# Substitutions in a minibinder against an Alloscardovia hydrolase

The target was a haloacid dehalogenase-like hydrolase from Alloscardovia.

Target sequence: MSNRRIVLLDLDGTTVESHPGILASVRLTFEHFNKPLPTDDELNTFIGPPLLDSFSTHGFEDNAQEAVDFFRESYTKPYFDDPQSPGQLIPGLYLSRMYFGYLGQLQKLREMGYMLVVCTAKPQREAILLCEHIGLEYLVTGIFGATGGSDTSRLHKNEIIRYVFEKIHYSEDDGDCAVMVGDRWTDIDGAHENGIPAIGAGWGYAAEGEFEEHNCDVVAPTVDGLVEAVEKAFNNN

Starting binder sequence: MKPFRVSRADIEEARRNMAGFNPEAAEELLDLLQANRFDEAVYYARYWHKEGLIDYDERFFMINAAEHYQRKAEEAAQ

Here is the predicted structure of the unmutated complex.
Amino acid sequence: MSNRRIVLLDLDGTTVESHPGILASVRLTFEHFNKPLPTDDELNTFIGPPLLDSFSTHGFEDNAQEAVDFFRESYTKPYFDDPQSPGQLIPGLYLSRMYFGYLGQLQKLREMGYMLVVCTAKPQREAILLCEHIGLEYLVTGIFGATGGSDTSRLHKNEIIRYVFEKIHYSEDDGDCAVMVGDRWTDIDGAHENGIPAIGAGWGYAAEGEFEEHNCDVVAPTVDGLVEAVEKAFNNN
Amino acid sequence: MKPFRVSRADIEEARRNMAGFNPEAAEELLDLLQANRFDEAVYYARYWHKEGLIDYDERFFMINAAEHYQRKAEEAAQ
Repeated sequence: MSNRRIVLLDLDGTTVESHPGILASVRLTFEHFNKPLPTDDELNTFIGPPLLDSFSTHGFEDNAQEAVDFFRESYTKPYFDDPQSPGQLIPGLYLSRMYFGYLGQLQKLREMGYMLVVCTAKPQREAILLCEHIGLEYLVTGIFGATGGSDTSRLHKNEIIRYVFEKIHYSEDDGDCAVMVGDRWTDIDGAHENGIPAIGAGWGYAAEGEFEEHNCDVVAPTVDGLVEAVEKAFNNN
Repeated sequence: MKPFRVSRADIEEARRNMAGFNPEAAEELLDLLQANRFDEAVYYARYWHKEGLIDYDERFFMINAAEHYQRKAEEAAQ
């Protein structure tokens, strides 16, 4: 197949407001292992990068995998009060919700002939569960994330993008082109390592100046600007 | 006006790329592509995956193929 226009979409901080659920499970993990809780600014850095790397640099040098395993337990099983049904427990994963207006932007992109694929550093099973929960699965061609458990073969954004390209037999020689939409520097660097432009999701979790520091190609300041930013990224490249 | 059809070369390429897939699902997918039944091809790829007959990578390949040719058919109709 040839001549495809592919939009790769990050999940946490781009498609979904994920801070509350992720940080709830991170906090519970520090509590479970009797570790001092990091500052809120340090906790916010857990959004995006692989959790194994984040725990390894925050006091879990010798047992980072145990921390990840407990995080995943509380994130995927009912550990948290449901804010809409007091007395019932839900996974941390279901504390996430799609950004307002994002669904409409994706529907427009599909109507314009773009191929949409989720490309996230979140473990793939969790990404699929979340996308099914919020109804995203019918808008995207596929959902791809990190490998899970002890498999470390695909953890970083650049590796996940490469995996997607392998699975669709992506070929620039055949006229394929792609862009990566994400809110963090790892999305930008991962895109550039695969030779594609990045679109910065300005509504997510980037620090001040982060997009400029990493030479982001296009910035969508708000969700309403996503379709325009995608058009710019394909036209400029 | 000429009706869109997935070329014989494209069907044989898809068959080669599905070597190792569930053979009944792969052949049914090819039949659906040849018949321009692209919405059904997407539906059945999801169904076959839900039933455990194909894995997620096979499902992704099949949906990608169906959506690609659906777009080509829509472009040809304009």

All structures and binding outcomes described here were computed, and none was measured.

1. Under F60L, the interface with the target was predicted to become far weaker. In the starting design, F60 projected from binder helix 4 into a patch formed by target M115, V117, T141, G142, F144, K167 and I168. The mutant could not be placed reliably on the target. Leucine is hydrophobic but smaller and not aromatic, which suggested that hydrophobicity alone was insufficient here. The starting design remained the running best.

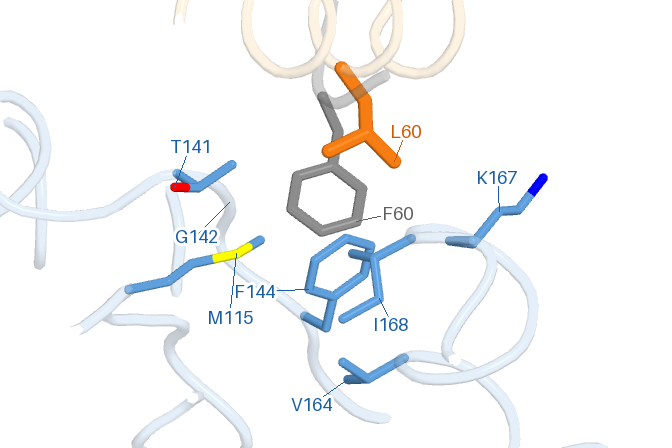
Binder F60L beside target M115, F144, K167 and I168, with the old side chain in gray, the new one in orange and target residues in blue. Each close-up shows one of several predicted models, with close polar atoms joined by dashes; the discussion ignores those that don't recur across predictions.

2. Carrying F60D and A65L, both in helix 4, the modelled complex appeared far less stable than the running best and had no dependable binding orientation. Aspartate would bring a charge into the largely nonpolar patch that had held the phenyl ring, while leucine would add bulk where binder A65 had met target M1. Burying the charge was a plausible cost, but the substitutions were not tested separately. Neither was kept.

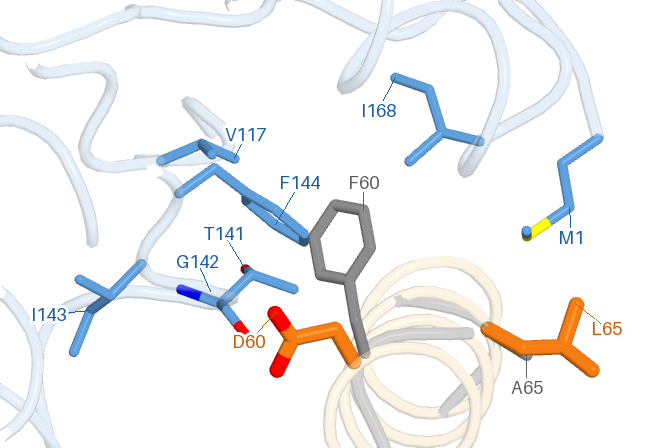
Binder F60D and A65L, laid onto the earlier design's pose, near target M1, V117, F144 and I168.

3. Within the binder, F61H and I63S together decreased predicted affinity for the target. On helix 4, F61 had only grazed target K167 and H169, while I63 had rested against target T141. Both replacements were more polar, and serine also gave up most of the isoleucine's packing surface. With the mutant's placement uncertain, neither change could be singled out, and both were dropped.

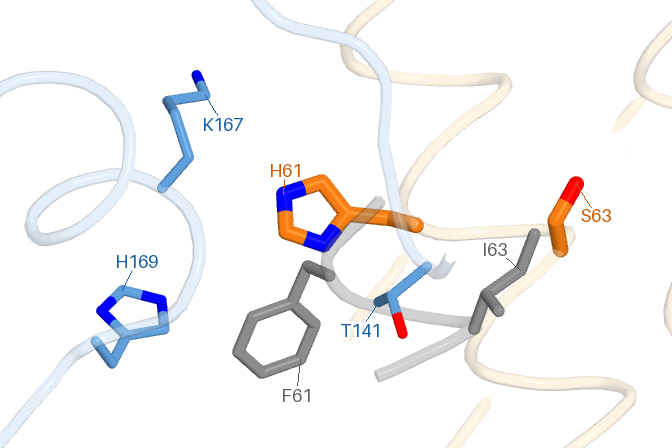
Binder F61H and I63S with target T141, K167 and H169.

4. With R46W, the computed interface became far weaker, and arginine was retained. R46, on binder helix 3, had lain against target Y138. Tryptophan can also pair with a tyrosine ring, yet no convincing complex emerged. The rigid, uncharged indole may have been unable to reproduce the fit of a long, flexible cation.

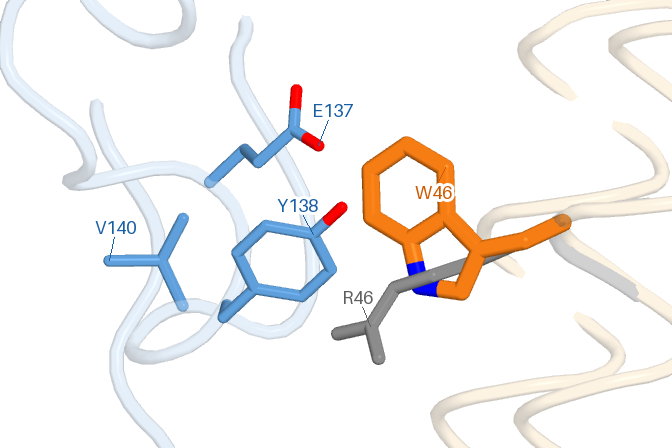
Binder R46W, superimposed on the earlier design's pose, beside target E137, Y138 and V140.

5. The complex carrying R46K appeared far less stable in prediction than the running best. Lysine preserved the positive charge, but the binder again lacked a well-defined position, so charge alone did not seem to account for arginine's role. Its flat guanidinium group or longer reach may have mattered against target Y138. The starting design stayed in place.

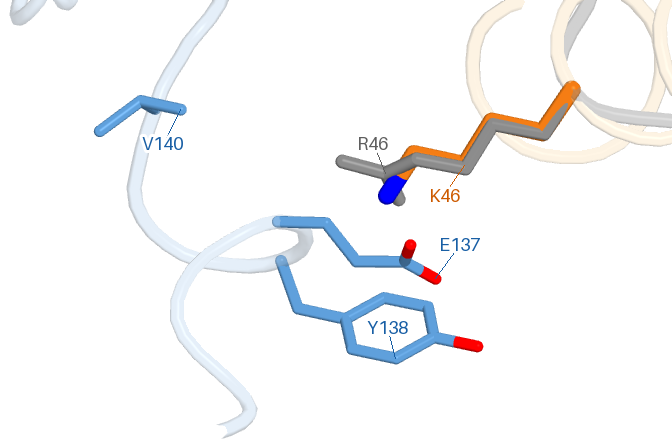
Binder R46K, laid onto the earlier design's pose, with target E137, Y138 and V140.

6. Together, N17H and Y56W sharply decreased the binder's expected affinity. N17 on helix 1 had touched target H169. Y56 on helix 4 had nestled against target I128, G142, I143 and F144 and formed a hydrogen bond to the I143 backbone. Tryptophan is bulkier and lacks the tyrosine hydroxyl, which could explain why no reliable complex was found, although histidine may also have contributed. The pair was set aside.

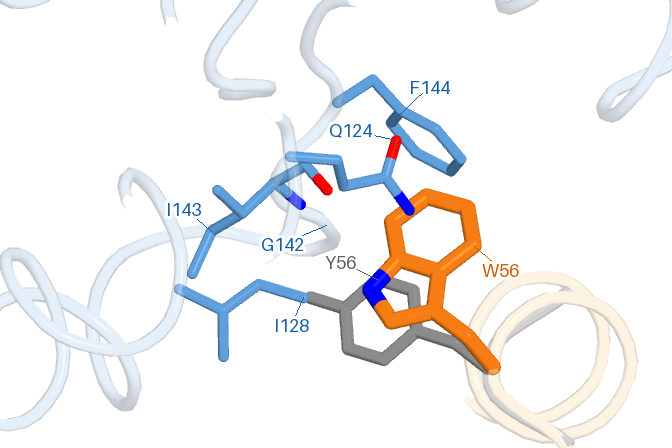
Binder Y56W, overlaid on the earlier design's pose, among target Q124, I128, I143 and F144.

7. Under E67H, the interface was predicted to weaken greatly. E67 on binder helix 4 had formed a salt bridge with target R110 and a hydrogen bond with target T141. A mostly neutral histidine would be a poor replacement for a carboxylate facing arginine, and the mutant's binding mode was left unresolved. Glutamate was retained.

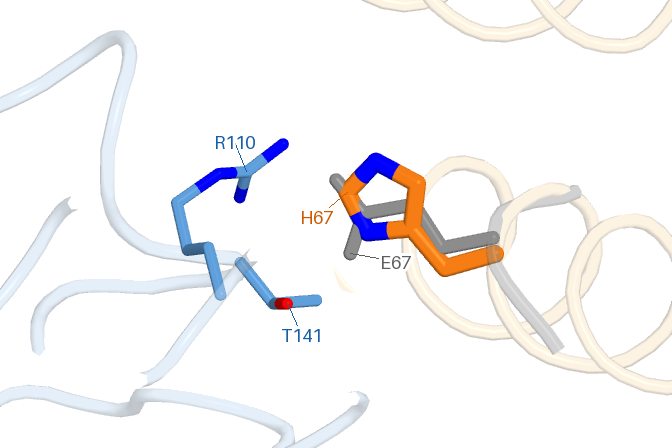
Binder E67H, placed on the earlier design's pose, next to target R110 and T141.

8. Carrying N64Y and R71Q, both in helix 4, the modelled complex appeared more stable than the running best. Binder N64 had contacted target M1 and M115, whereas Y64 lay against target R4, M115 and I168 and hydrogen-bonded to R4. Binder Q71 kept the arginine's contact with target G113 and added a hydrogen bond to its backbone. Nearby, binder H68 gained contact with target R4, while binder F60 lost contact with target M115. Either substitution could have supplied the benefit, and both were carried forward in the new running best.

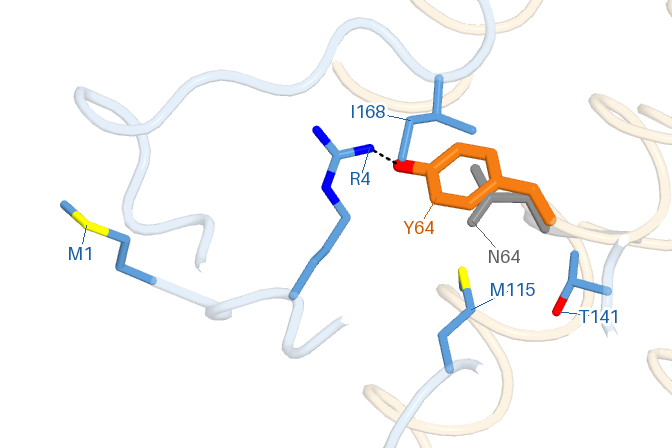
Binder N64Y among target M1, R4, M115, T141 and I168.

9. Within the binder, E74K increased predicted affinity for the target. E74, near the end of helix 4, had made no persistent target contact, and K74 only brushed target E111. Reversing the charge near that glutamate may have improved the electrostatics, though so faint a contact was thin evidence. Binder Q71 also lost its hydrogen bond to target G113. This mutant became the running best, carrying N64Y, R71Q and E74K.

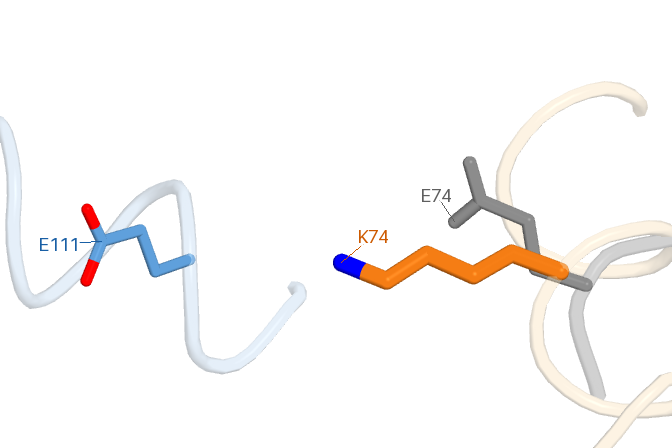
Binder E74K and target E111.

10. With D57P and F60I, the computed interface became far weaker, and neither was adopted. Binder D57 had hydrogen-bonded to target Y163 and formed a salt bridge with target K167. Proline could make neither interaction and might distort helix 4, while isoleucine removed the ring that had sat against target F144 and its neighbours. Either loss could have left the binder without a settled position on the target.

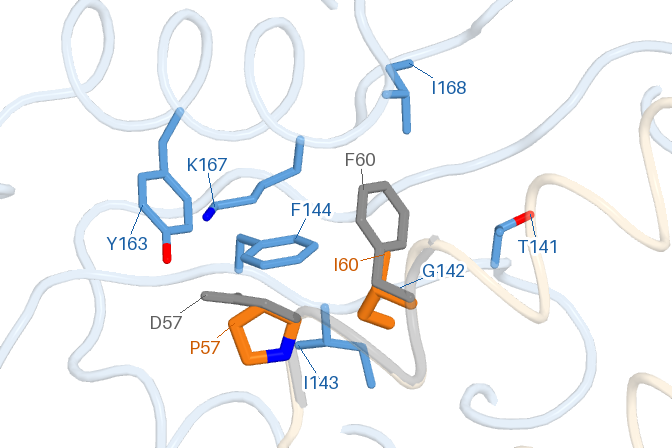
Binder D57P and F60I, laid onto the earlier design's pose, near target F144, Y163, K167 and I168.

11. The complex carrying N17L and K74S appeared about as stable in prediction as the running best. On binder helix 1, leucine touched target H169 as asparagine had, suggesting that this contact did not require an amide. Serine gave up the lysine's marginal contact with target E111. Binder E13 also lost a hydrogen bond to the backbone of target M1, and binder Q71 lost contact with target G113. These losses were apparently minor or offset, and the running best was unchanged.

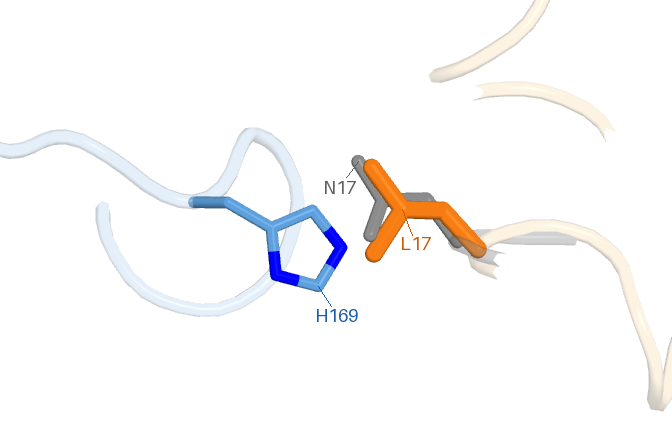
Binder N17L beside target H169.

12. Y64E and E67D together greatly decreased the binder's expected affinity and left its placement uncertain. Glutamate removed the ring that had contacted target M1, R4, M115, T141 and I168, putting a charge by a partly nonpolar surface. Aspartate kept the charge of binder E67 but may have been too short to preserve its hydrogen bond to target T141. Both substitutions were discarded.

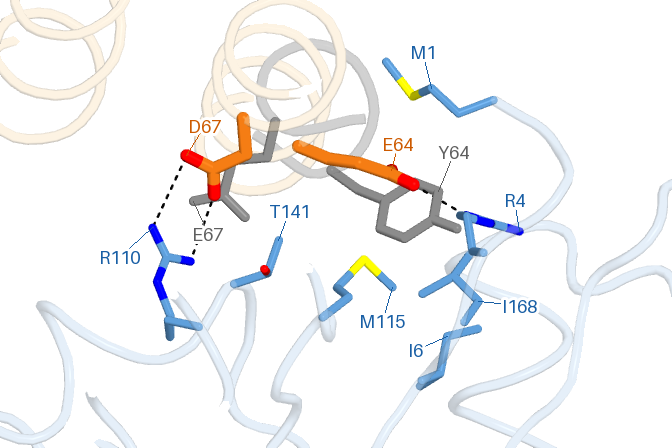
Binder Y64E and E67D with target R4, R110, M115, T141 and I168.

13. Under F60W and I63T, the interface was predicted to become far weaker. Tryptophan kept binder position 60 aromatic but may have been too large for the space between target V117, F144, V164 and I168. Threonine offered less nonpolar surface than binder I63 had presented to target T141. There was no trustworthy bound structure to distinguish these explanations, and the running best stood.

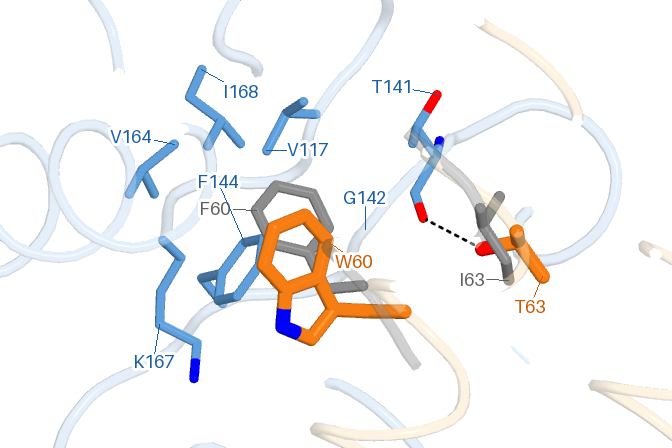
Binder F60W and I63T among target V117, T141, F144, V164 and I168.

14. Carrying R46F, the modelled complex appeared far less stable than the running best and had no clear binding orientation. Phenylalanine, like tryptophan and lysine, did not stand in for the helix 3 arginine against target Y138. Taken together, these mutants suggested a need for arginine's combination of reach, charge and a planar end group. Binder R46 was kept.

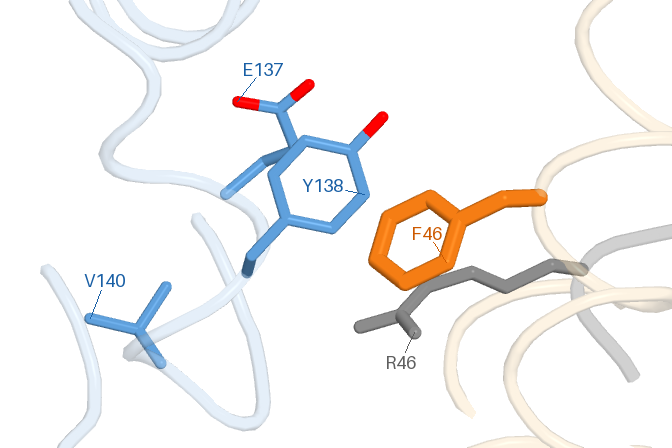
Binder R46F near target E137, Y138 and V140.

15. Within the binder, Y56E caused a large decrease in predicted affinity. The tyrosine had rested on target I128 and F144 while hydrogen-bonding to the backbone of target I143. Glutamate offered neither the ring nor the hydroxyl, and its charge was probably costly beside those nonpolar side chains. The mutant could not be positioned with any certainty and was not carried forward.

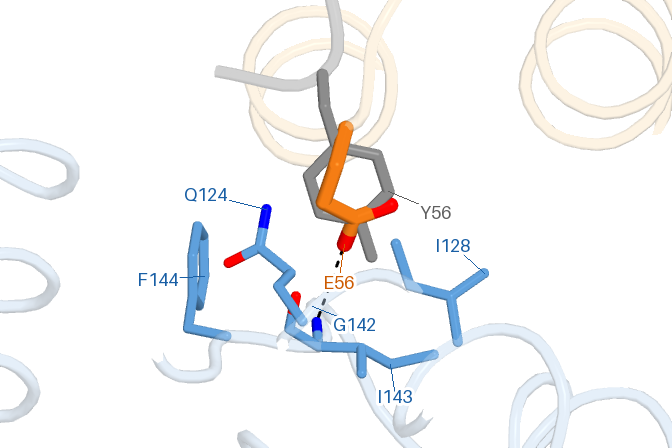
Binder Y56E with target Q124, I128, I143 and F144.

16. With F60H and H68W, the computed interface became far weaker, and both were dropped. Histidine put a smaller, more polar ring where binder F60 had met the target's hydrophobic patch. Tryptophan added bulk further along helix 4, where H68 had touched target M1 and R4. The lack of a credible complex matched the other mutants at position 60, but a cost from H68W could not be excluded.

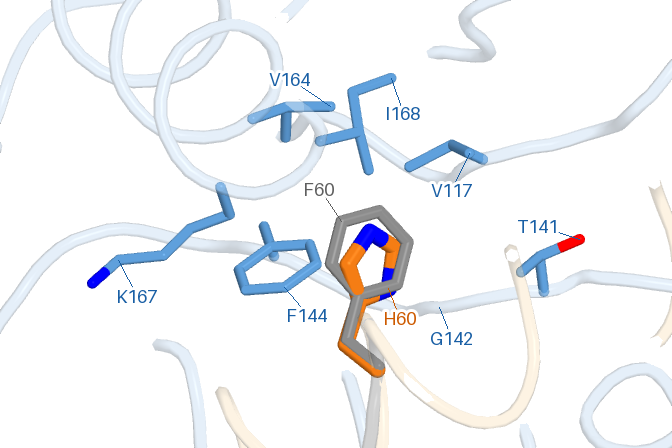
Binder F60H, superimposed on the earlier design's pose, among target V117, F144, V164 and I168.

17. The complex carrying F61Y and Y64S, both in helix 4, appeared far more stable in prediction than the running best. Binder Y61 contacted target M1 and H169, just as F61 had in that design. Binder S64 touched only target M115, giving up the tyrosine's broader packing and its hydrogen bond to target R4. The contacts did not explain the gain. A small residue at 64 may have let the helix sit more comfortably, or the hydroxyl at 61 may have suited the edge of the interface. Both substitutions passed into the new running best.

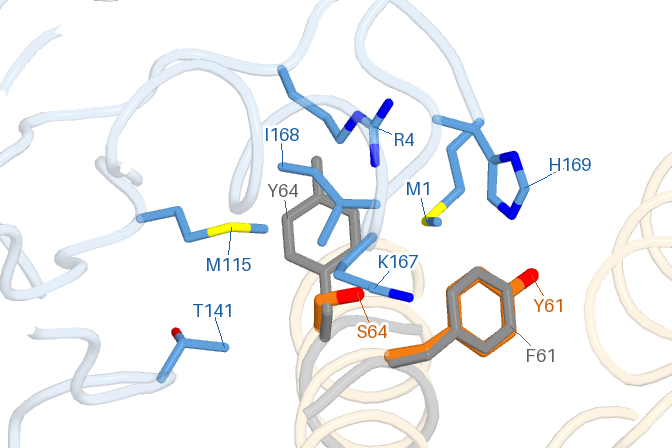
Binder F61Y and Y64S with target M1, R4, M115, I168 and H169.

18. S64L decreased the binder's expected affinity for the target. Leucine kept the serine's contact with target M115 and also reached target M1, T141 and I168, while binder H68 gained contact with target M115. Broader packing therefore did not bring a better prediction. The larger side chain may have crowded helix 4 against the target, and serine was retained.

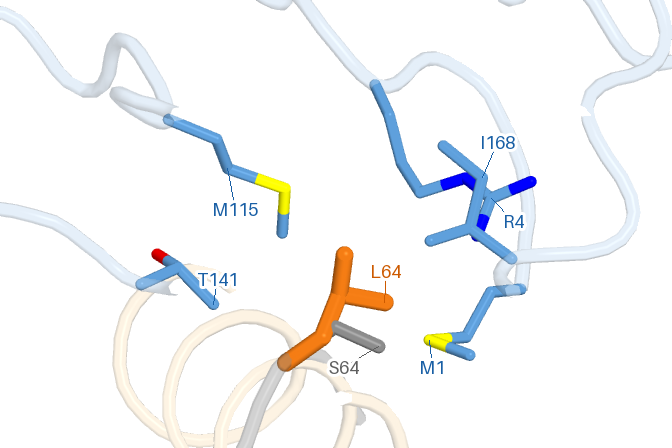
Binder S64L among target M1, R4, M115, T141 and I168.

The best design overall was mutant 17, which differed from the start by F61Y, N64S, R71Q and E74K. It was predicted to bind far better than the starting design, and its interface was modelled with confidence.

Final binder sequence: MKPFRVSRADIEEARRNMAGFNPEAAEELLDLLQANRFDEAVYYARYWHKEGLIDYDERFYMISAAEHYQQKAKEAAQ

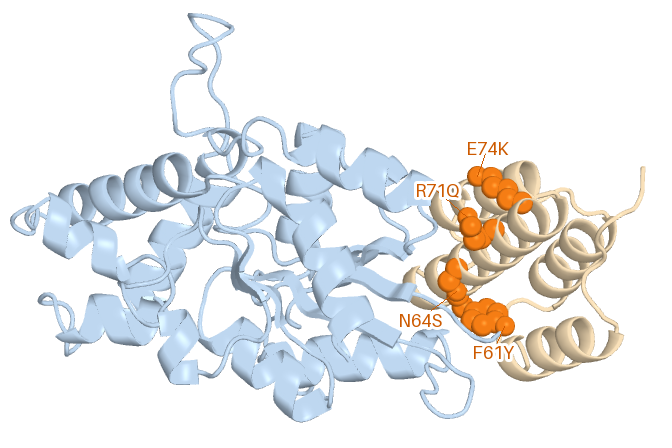
The whole final complex, with the target in pale blue, the binder in pale orange and the side chains that differ from the start as orange spheres.

The predictions favored an interface carried by binder helix 4, with phenylalanine at 60 against target V117, F144, V164 and I168, and tyrosine at 56 against target I128, F144 and the I143 backbone. They also favored glutamate at binder position 67, facing target R110 and T141, and arginine at 46 on helix 3, against target Y138. Each of these positions suffered a large predicted loss from a single substitution. The case for keeping binder D57 by target Y163 and K167, and binder I63 by target T141, rested on paired substitutions only.

Around that core, the predictions favored tyrosine at binder position 61 together with a small, polar serine at 64, where serine outperformed leucine directly. Lysine was preferred to glutamate at binder position 74, near target E111, although serine there was tolerated alongside N17L. Binder Q71 was never assessed alone.

The changes to avoid were those that altered the size or polarity of binder F60 and Y56, or replaced binder R46 or E67. Even conservative exchanges such as F60L and R46K were strongly disfavored, and adding contacts with leucine at 64 lowered predicted affinity.